# A nanobody against the UPF0235 protein MHK_001473

Target, UPF0235 protein MHK_001473 from Desulfobacterales: MSFLKHHADSVDIQLAIQPRSSENKIVGLMDNRLKVKLKAPPVDGAANKMCIQFLSKTLGIPKSNIEIVSGQSSRKKKIRIKGDPKEILPFFKRFLKNDN

Starting nanobody (VHH): EVQLVESGGGLVQAGGSLRLSCAASGSGASLDNARWYRQAPGKQRELVASILSAGLKIYVDSVKGRFTISRDNAENTLYLQMNSLKPEDTAVYYCWDMKLDDRDEQYWGQGTQVTVSS

The predicted pose of the binder on its target:
């Protein structure tokens, strides 16, 4: 599965960002990337900061454990979440079984 | 400062039930993203269940269908209903909460012992 990759102490996630949205929301899996709507304007710093804040709030994970490892200037971003994959993966795996 | 105090642990026979409570108090206590962890003797602490701010509940496979996490925002209390208990559920159970602010401070309770005898 290409949008999710885990390591011993982290999980990497491929995102596609849609800025200037009316809400912050994880939309679902599209083209092997998790599509995320953000309210932020399409300037790199604002969208990046909002992405980290949104993921932190959504998952209950400290912002310091969430890093954009590539795509800082792109809507296609790779995010690394530090932590035990057993705690992180269940949230994201629900999008692989998108029955809802 | 947030304080978390677990209660409801004890000795129970296999197949039995227990309900754990975690009372949160102090400035900024919210339980918006709250979790139960457990640590069995000789093992690392592991996630049991999580309840997210939007109400989504996540369980590890070993407890799905047997355990239910819930919270009561009016009482600022997190619950874990544990049914069909097994000896392998024996552990100290810990409540966890994170304050969604600039510091992302995390808080742990001191734990409550659950012992399941065969």
């Amino acid at each position: 599965m290409s949008f999710l990759k885990h390591h011993a102490d982290s999980v990497d996630i491929q995102l596609a960002i849609q800025p200037r949205s009316s809400e912050n929301k994880i939309v679902g899996l599209m083209d092997n990337r998790l599509k995320v709507k953000l309210k932020a304007p399409p300037v790199d710093g604002a969208a990046n900061k909002m992405c980290i804040q949104f993921l932190s709030k959504t998952l209950g994970i400290p912002k310091s454990n969430i890093e954009i490892v590539s795509g800082q200037s792109s809507r296609k971003k790779k995010i690394r979440i530090k932590g035990d994959p057993k705690e992180i993966l269940p949230f994201f795996k629900r999008f692989l079984k998108n029955d809802n | 400062e947030v304080q978390l105090v677990e209660s409801g642990g004890g000795l129970v026979q296999a197949g039995g039930s227990l309900r754990l409570s975690c009372a949160a108090s102090g400035s900024g206590a919210s339980l918006d993203n709250a979790r139960w962890y457990r640590q069995a003797p000789g093992k690392q602490r592991e996630l049991v269940a999580s309840i997210l701010s939007a109400g989504l509940k996540i369980y590890v496979d070993s407890v799905k269908g047997r355990f239910t996490i819930s919270r009561d925002n009016a009482e600022n209390t997190l619950y874990l209903q544990m049914n069909s208990l097994k000896p392998e559920d024996t552990a100290v159970y810990y409540c966890w909460d994170m304050k969604l602010d600039d510091r992302d401070e995390q808080y742990w309770g001191q734990g409550t012992q659950v012992t399941v005898s065969s």

Residues are numbered sequentially along each chain, with no antibody scheme. All structures were predicted, and every effect came from comparing modelled interfaces rather than from measurement.

## The site

The site comprised a helical stretch of the target (Ser56 to Leu59), the following loop (Gly60 to Lys63), and a second helical surface carrying Glu87, Pro90, Phe91 and Arg94. In the starting binder, Asn33 and Arg35 of CDR1 hydrogen-bonded to the target backbone, while Arg35 and framework Tyr37 and Leu47 met target Glu87. CDR2 lay against target Leu59, Pro90, Phe91 and Arg94, and CDR3 ran along Lys57 and the loop. Each step mutated the best design so far, called the parent.

## The target loop and the adjoining helix end

Step 1 introduced D102R and Q106R, and predicted binding weakened relative to the parent. Binder Asp102 had grazed target Lys63 and Gln106 had rested on Pro62, but neither arginine found a steady partner. Other CDR3 contacts with target Lys57, Pro62 and Lys63 also disappeared. Added positive charge near a lysine may have displaced CDR3.

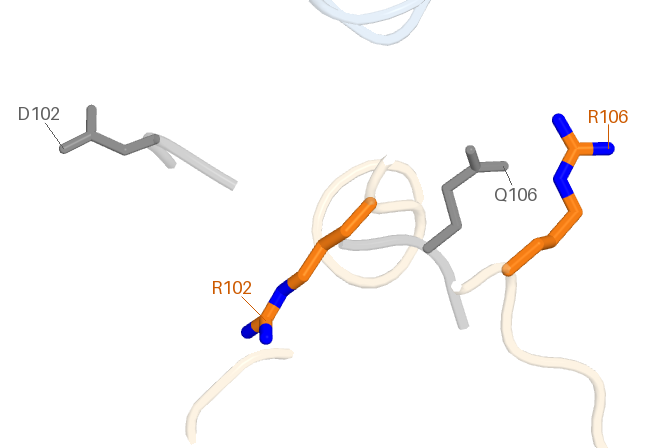
Q106R and D102R, with the old binder laid onto the new pose and no target residue close enough to draw; close-ups show old side chains gray, new ones orange and target residues blue. Throughout, dashed lines are the polar contacts of just the one model drawn; the text goes by what most predictions agree on, which may be fewer bonds.

Upon L52N and M98L in step 2, the complex was predicted to form more readily. In CDR2, Asn52 traded leucine's packing on target Leu59 and Phe91 for a hydrogen bond to the Thr58 backbone. In CDR3, Leu98 covered target Gly60, Ile61 and Pro62 as methionine had. Helix ends expose backbone groups that could suit an amide, though neither mutation was tested alone. Both were carried forward.

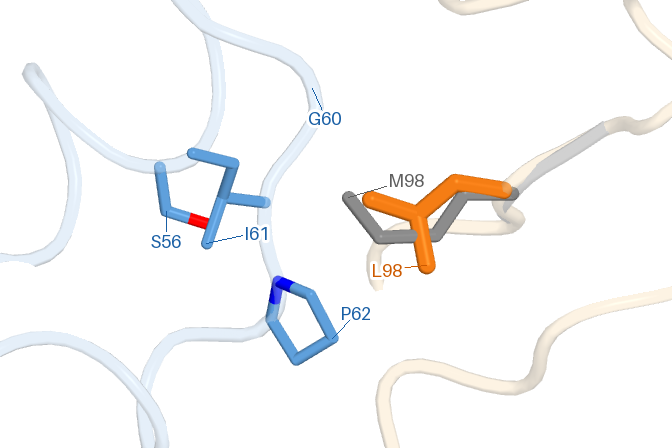
M98L beside target Ser56, Gly60, Ile61 and Pro62.

In step 3, L98F and D104V left the binder's predicted hold far looser than the parent's. No reliable pose emerged. Binder Asp104 had packed on target Pro62 and Lys63, binding the lysine through both a salt bridge and a backbone hydrogen bond. A valine side chain can make neither bond, and phenylalanine added bulk where Leu98 had met the loop.

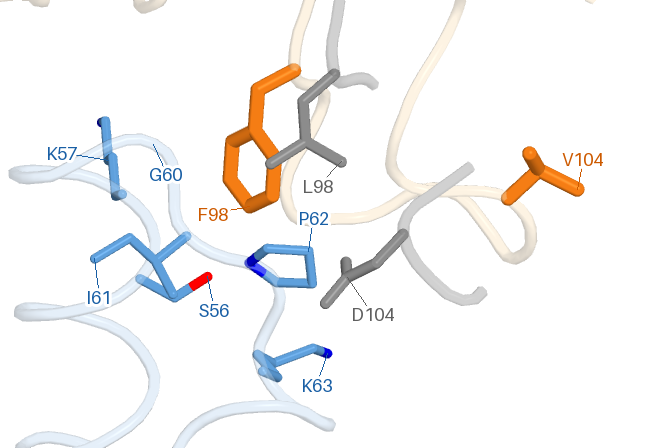
L98F and D104V near target Gly60, Ile61, Pro62 and Lys63.

## The two helical surfaces

Step 4, L56I with L100G, rendered the binder less potent in the prediction. Binder Ile56 kept leucine's contacts with target Phe91 and Arg94, whereas Gly100 lost the packing on Lys57. Removing that side chain, and making CDR3 more flexible, was a plausible cost, although isoleucine may have contributed.

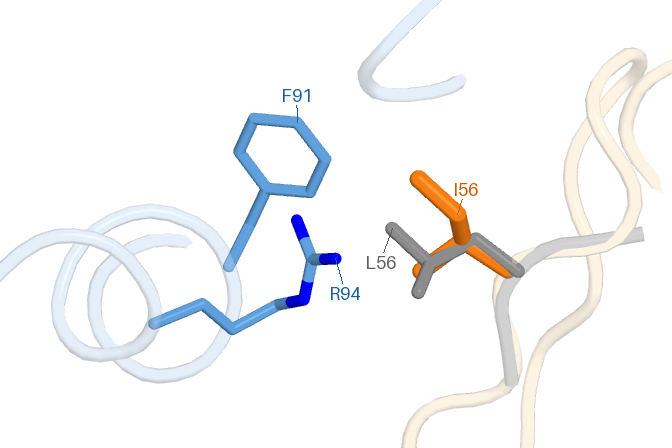
L56I beside target Phe91 and Arg94.

The S53P and L100N variant of step 5 looked like a better binder than the parent in the model. Binder Pro53 packed on target Lys57, which serine had only brushed. Asn100 stayed against that lysine and added a hydrogen bond to target Ser56, while binder Leu98 lost contact with Pro62. Proline's ring may suit the lysine's hydrocarbon stem, and the amide its polar neighbor. Both mutations joined the parent.

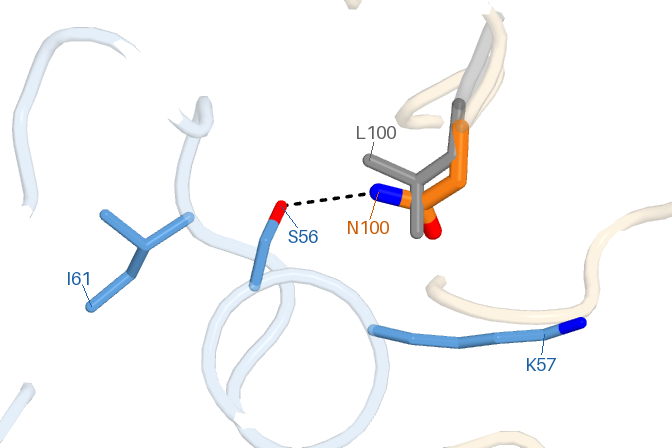
L100N with target Ser56, Lys57 and Ile61.

Step 6 combined A54D and D102E, and predicted binding was essentially unchanged. Binder position 54 had no steady contact as either residue, and Glu102 skimmed target Lys63 as aspartate had. Both mutations lay at the margin of the interface, and the parent was kept.

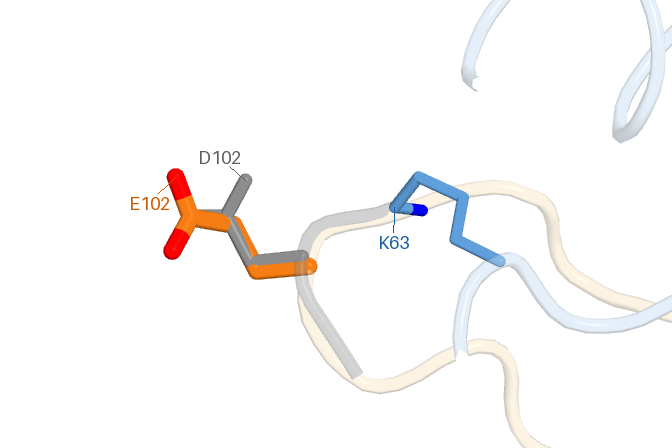
D102E near target Lys63.

With N52T and D102Q in step 7, the modelled complex formed far less readily. Binder Thr52 lost asparagine's hydrogen bond to the target Thr58 backbone and only grazed Thr58 and Phe91, though binder Ile58 gained packing on Phe91. Gln102 remained marginal to target Lys63 but carried no charge. Threonine was perhaps too short to reach the backbone.

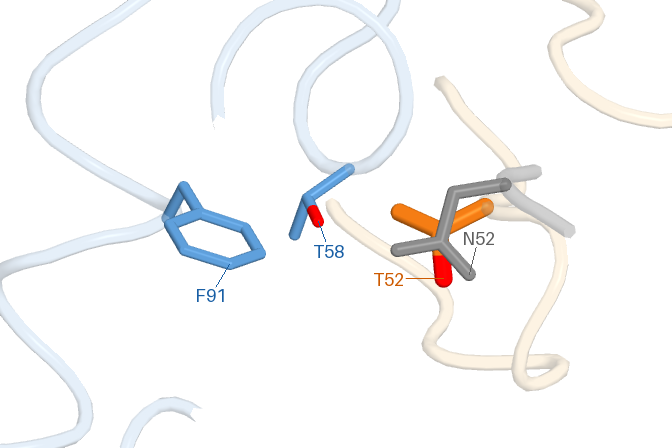
N52T beside target Thr58 and Phe91.

L56I and I58F, in step 8, loosened the predicted hold greatly. Binder Ile56 kept target Arg94 but lost Phe91, which the new Phe58 picked up alongside Pro90 and Arg94. Since Ile56 had retained Phe91 in step 4, the larger ring may have crowded its neighbor away.

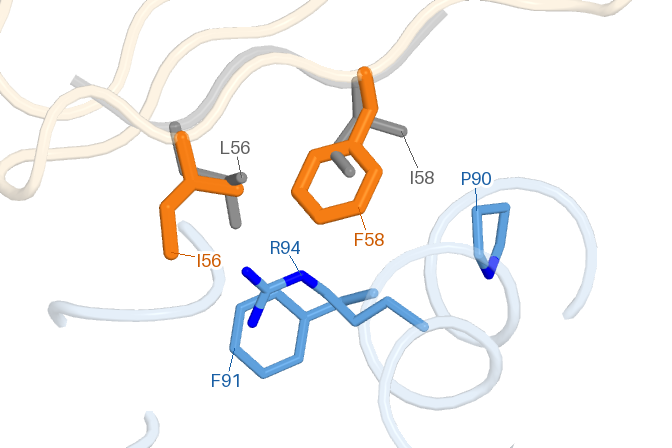
I58F and L56I against target Pro90, Phe91 and Arg94.

In step 9, N52R and L98E made the binder far less potent by prediction. The model could not place it with confidence. A long, charged arginine replaced the amide bonded to target Thr58, and a carboxylate replaced the leucine on Gly60 and Ile61. Burying either charge without a partner could have been costly.

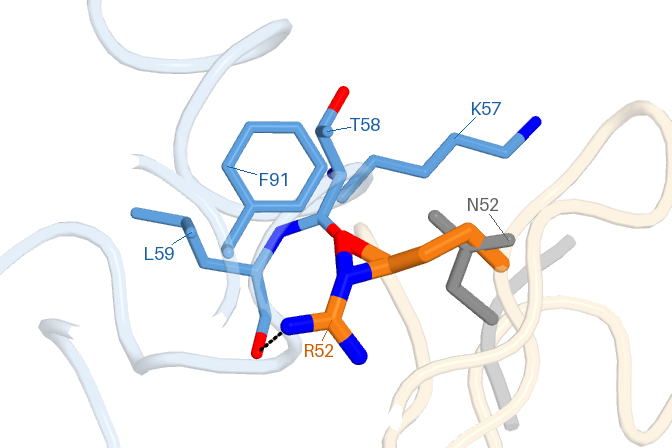
N52R near target Lys57, Thr58, Leu59 and Phe91.

Step 10's N100S and E105L variant was predicted to be a worse binder than the parent. Binder Ser100 still packed on target Lys57 but lost the hydrogen bond to Ser56, perhaps for lack of reach. Position 105 had no steady contact before or after. New contacts from binder Leu98 to target Pro62, and from Asp104 to the Ser64 backbone, evidently did not compensate.

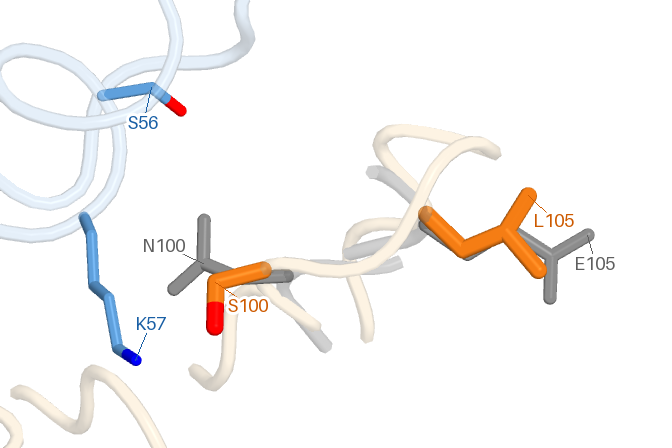
N100S and E105L, with target Ser56 and Lys57.

For L56N and N100D in step 11, predicted binding weakened sharply. Binder Asn56 retained target Arg94 but left Phe91, and Asp100 exchanged the Ser56 hydrogen bond for a salt bridge with Lys57. Binder Arg35 and Ile58 gained packing on Phe91, and binder Asp61 paired with target Lys93. Exposed salt bridges often add little, and may not have offset the lost leucine packing and hydrogen bond.

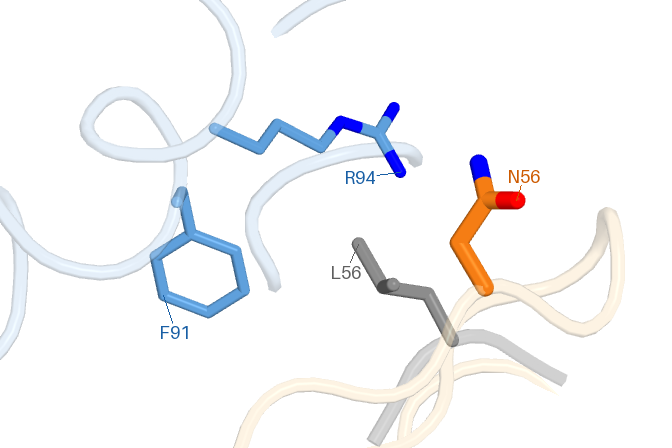
L56N beside target Phe91 and Arg94.

## CDR1 and CDR3 around target Gly60

Upon N33D and D104V in step 12, the complex was expected to form far less readily. No dependable pose remained. Binder Asn33 had hydrogen-bonded to the backbone of target Lys57 and Gly60, and aspartate cannot donate such bonds to carbonyl oxygens. Valine again removed the acid paired with target Lys63, so either mutation could have been responsible.

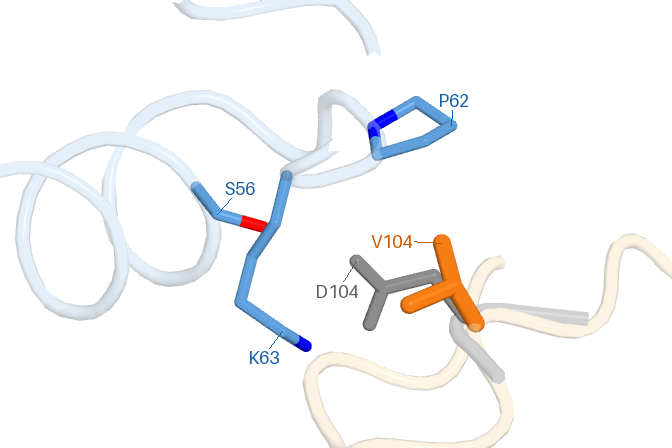
D104V laid onto the parent's pose, near target Ser56, Pro62 and Lys63.

In step 13, N33H and L98F left the modelled hold looser. Binder His33 bonded to the backbone of target Leu59 and Gly60 instead of Lys57 and Gly60. Phe98 added target Pro62 to leucine's contacts, and binder Trp96 reached Gly60. The larger rings touched more but may have fitted less well. Phe98 was compatible with a pose here, which cast suspicion on D104V in step 3.

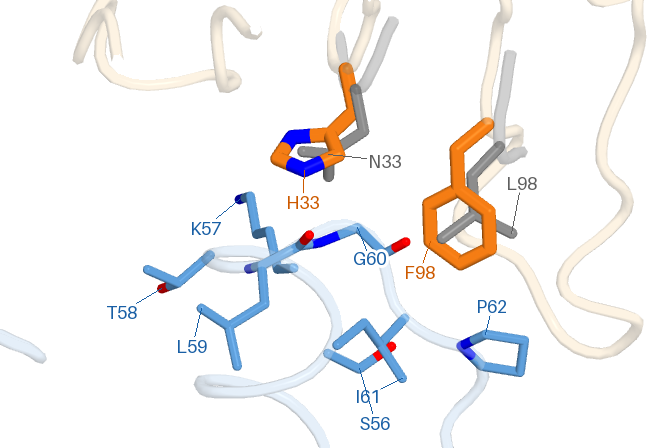
N33H and L98F along target Ser56 to Pro62.

P53S and N100T, in step 14, lowered the binder's predicted potency. The restored Ser53 made only glancing contact with target Lys57. Binder Thr100 packed on that lysine without bonding to Ser56, while Leu98 regained target Pro62. Both contacts gained in step 5 were thus lost, and their shares could not be separated.

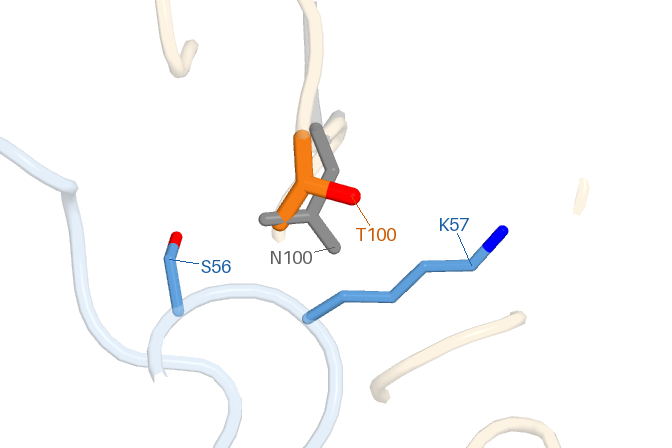
N100T beside target Ser56 and Lys57.

The N33V and L98V variant of step 15 looked like a far worse binder in the model. Its placement was uncertain. Valine at binder position 33 could not reproduce the hydrogen bonds to target Lys57 and Gly60, and at 98 it offered less reach toward Gly60 and Ile61.

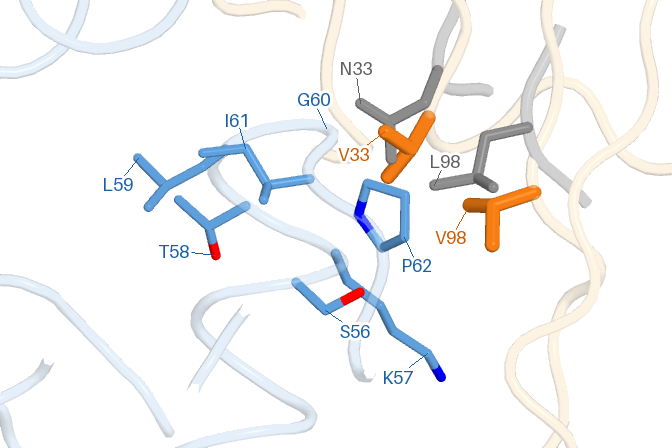
N33V and L98V along target Ser56 to Pro62.

Step 16 paired N100F with E105L, and predicted binding fell steeply. Binder Phe100 packed on target Ser56 and Lys57 without a hydrogen bond, Leu105 made no steady contact, and Leu98 again reached target Pro62. Step 10 shared E105L and lost less, suggesting that a large ring suited position 100 less than serine did.

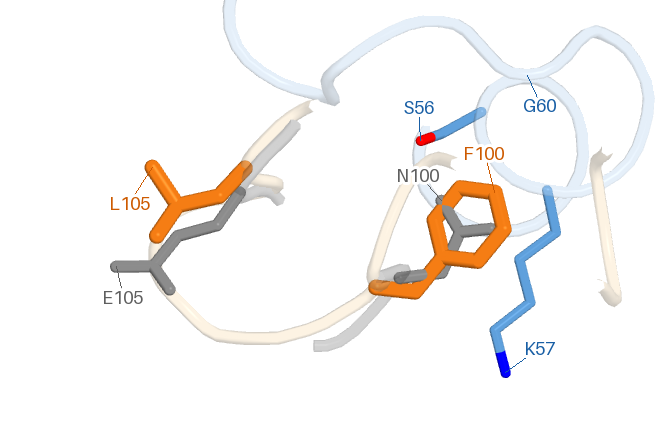
N100F and E105L, with target Ser56, Lys57 and Gly60.

With R35M and D104E in step 17, the predicted complex formed far less readily. No pose could be trusted. Binder Arg35 had tied the backbone of target Leu59 and Gly60 to Glu87, through hydrogen bonds and a salt bridge that methionine cannot supply. Glu104 kept its charge, but its extra length may have disturbed the fit to target Lys63.

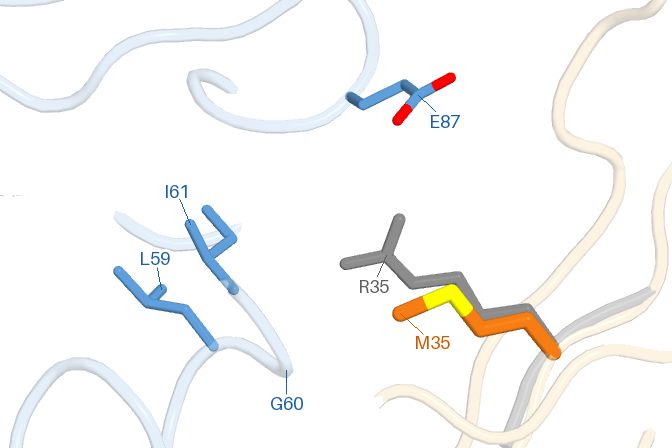
R35M laid onto the parent's pose, near target Leu59, Gly60, Ile61 and Glu87.

In step 18, D102P and Q106E left the predicted hold far looser. Like their predecessors, binder Pro102 and Glu106 only brushed target Lys63 and Pro62 respectively, and binder Ile58 gained packing on Phe91. The contacts did not explain the loss, though proline may have distorted CDR3.

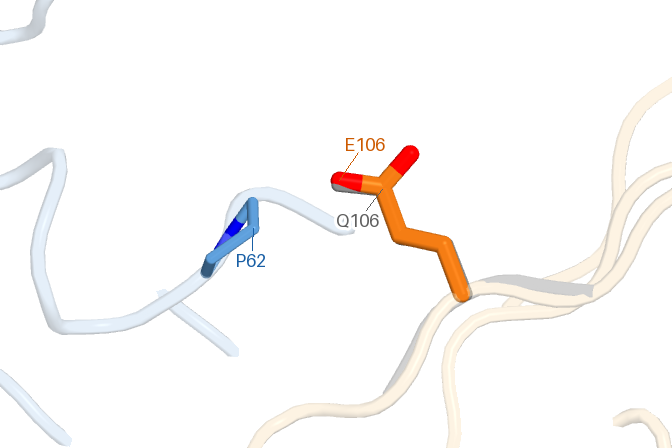
Q106E near target Pro62.

## The whole interface

The best design came from step 5. It carried L52N, S53P, M98L and L100N, and was predicted to bind far better than the start, with a confidently modelled interface.

Final sequence: EVQLVESGGGLVQAGGSLRLSCAASGSGASLDNARWYRQAPGKQRELVASINPAGLKIYVDSVKGRFTISRDNAENTLYLQMNSLKPEDTAVYYCWDLKNDDRDEQYWGQGTQVTVSS

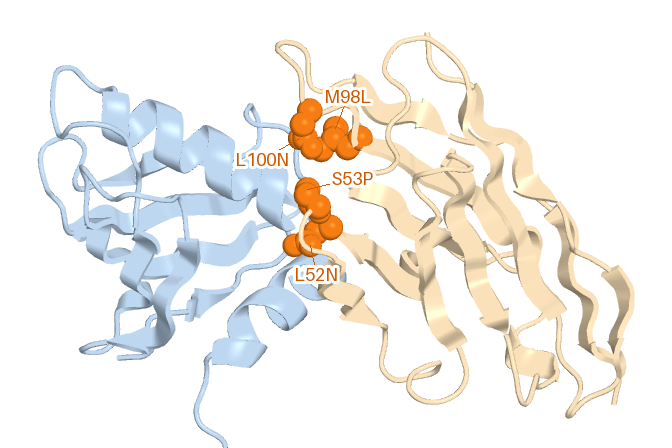
The final complex, with the target pale blue, the binder pale orange and side chains that differ from the start as orange spheres.

Because mutations came in pairs, preferences at single positions remained inferences. The predictions favored hydrogen-bond donors facing the target backbone from Lys57 to Gly60, namely binder Asn33, Arg35 and Asn52, with Arg35 and Tyr37 also engaging target Glu87. They favored binder Asn100 at target Ser56, Pro53 on Lys57, and Asp104 at Lys63. The nonpolar patches suited medium aliphatic side chains: binder Leu98 on target Gly60 and Ile61, and Leu56 and Ile58 across Pro90, Phe91 and Arg94.

The predictions disfavored variants that removed those polar bonds, put aromatic rings at binder positions 58, 98 or 100, placed charges at 52 and 98, or added arginines to CDR3 near target Lys63. Binder position 102 made little contact, yet only the variant that kept it acidic matched its parent.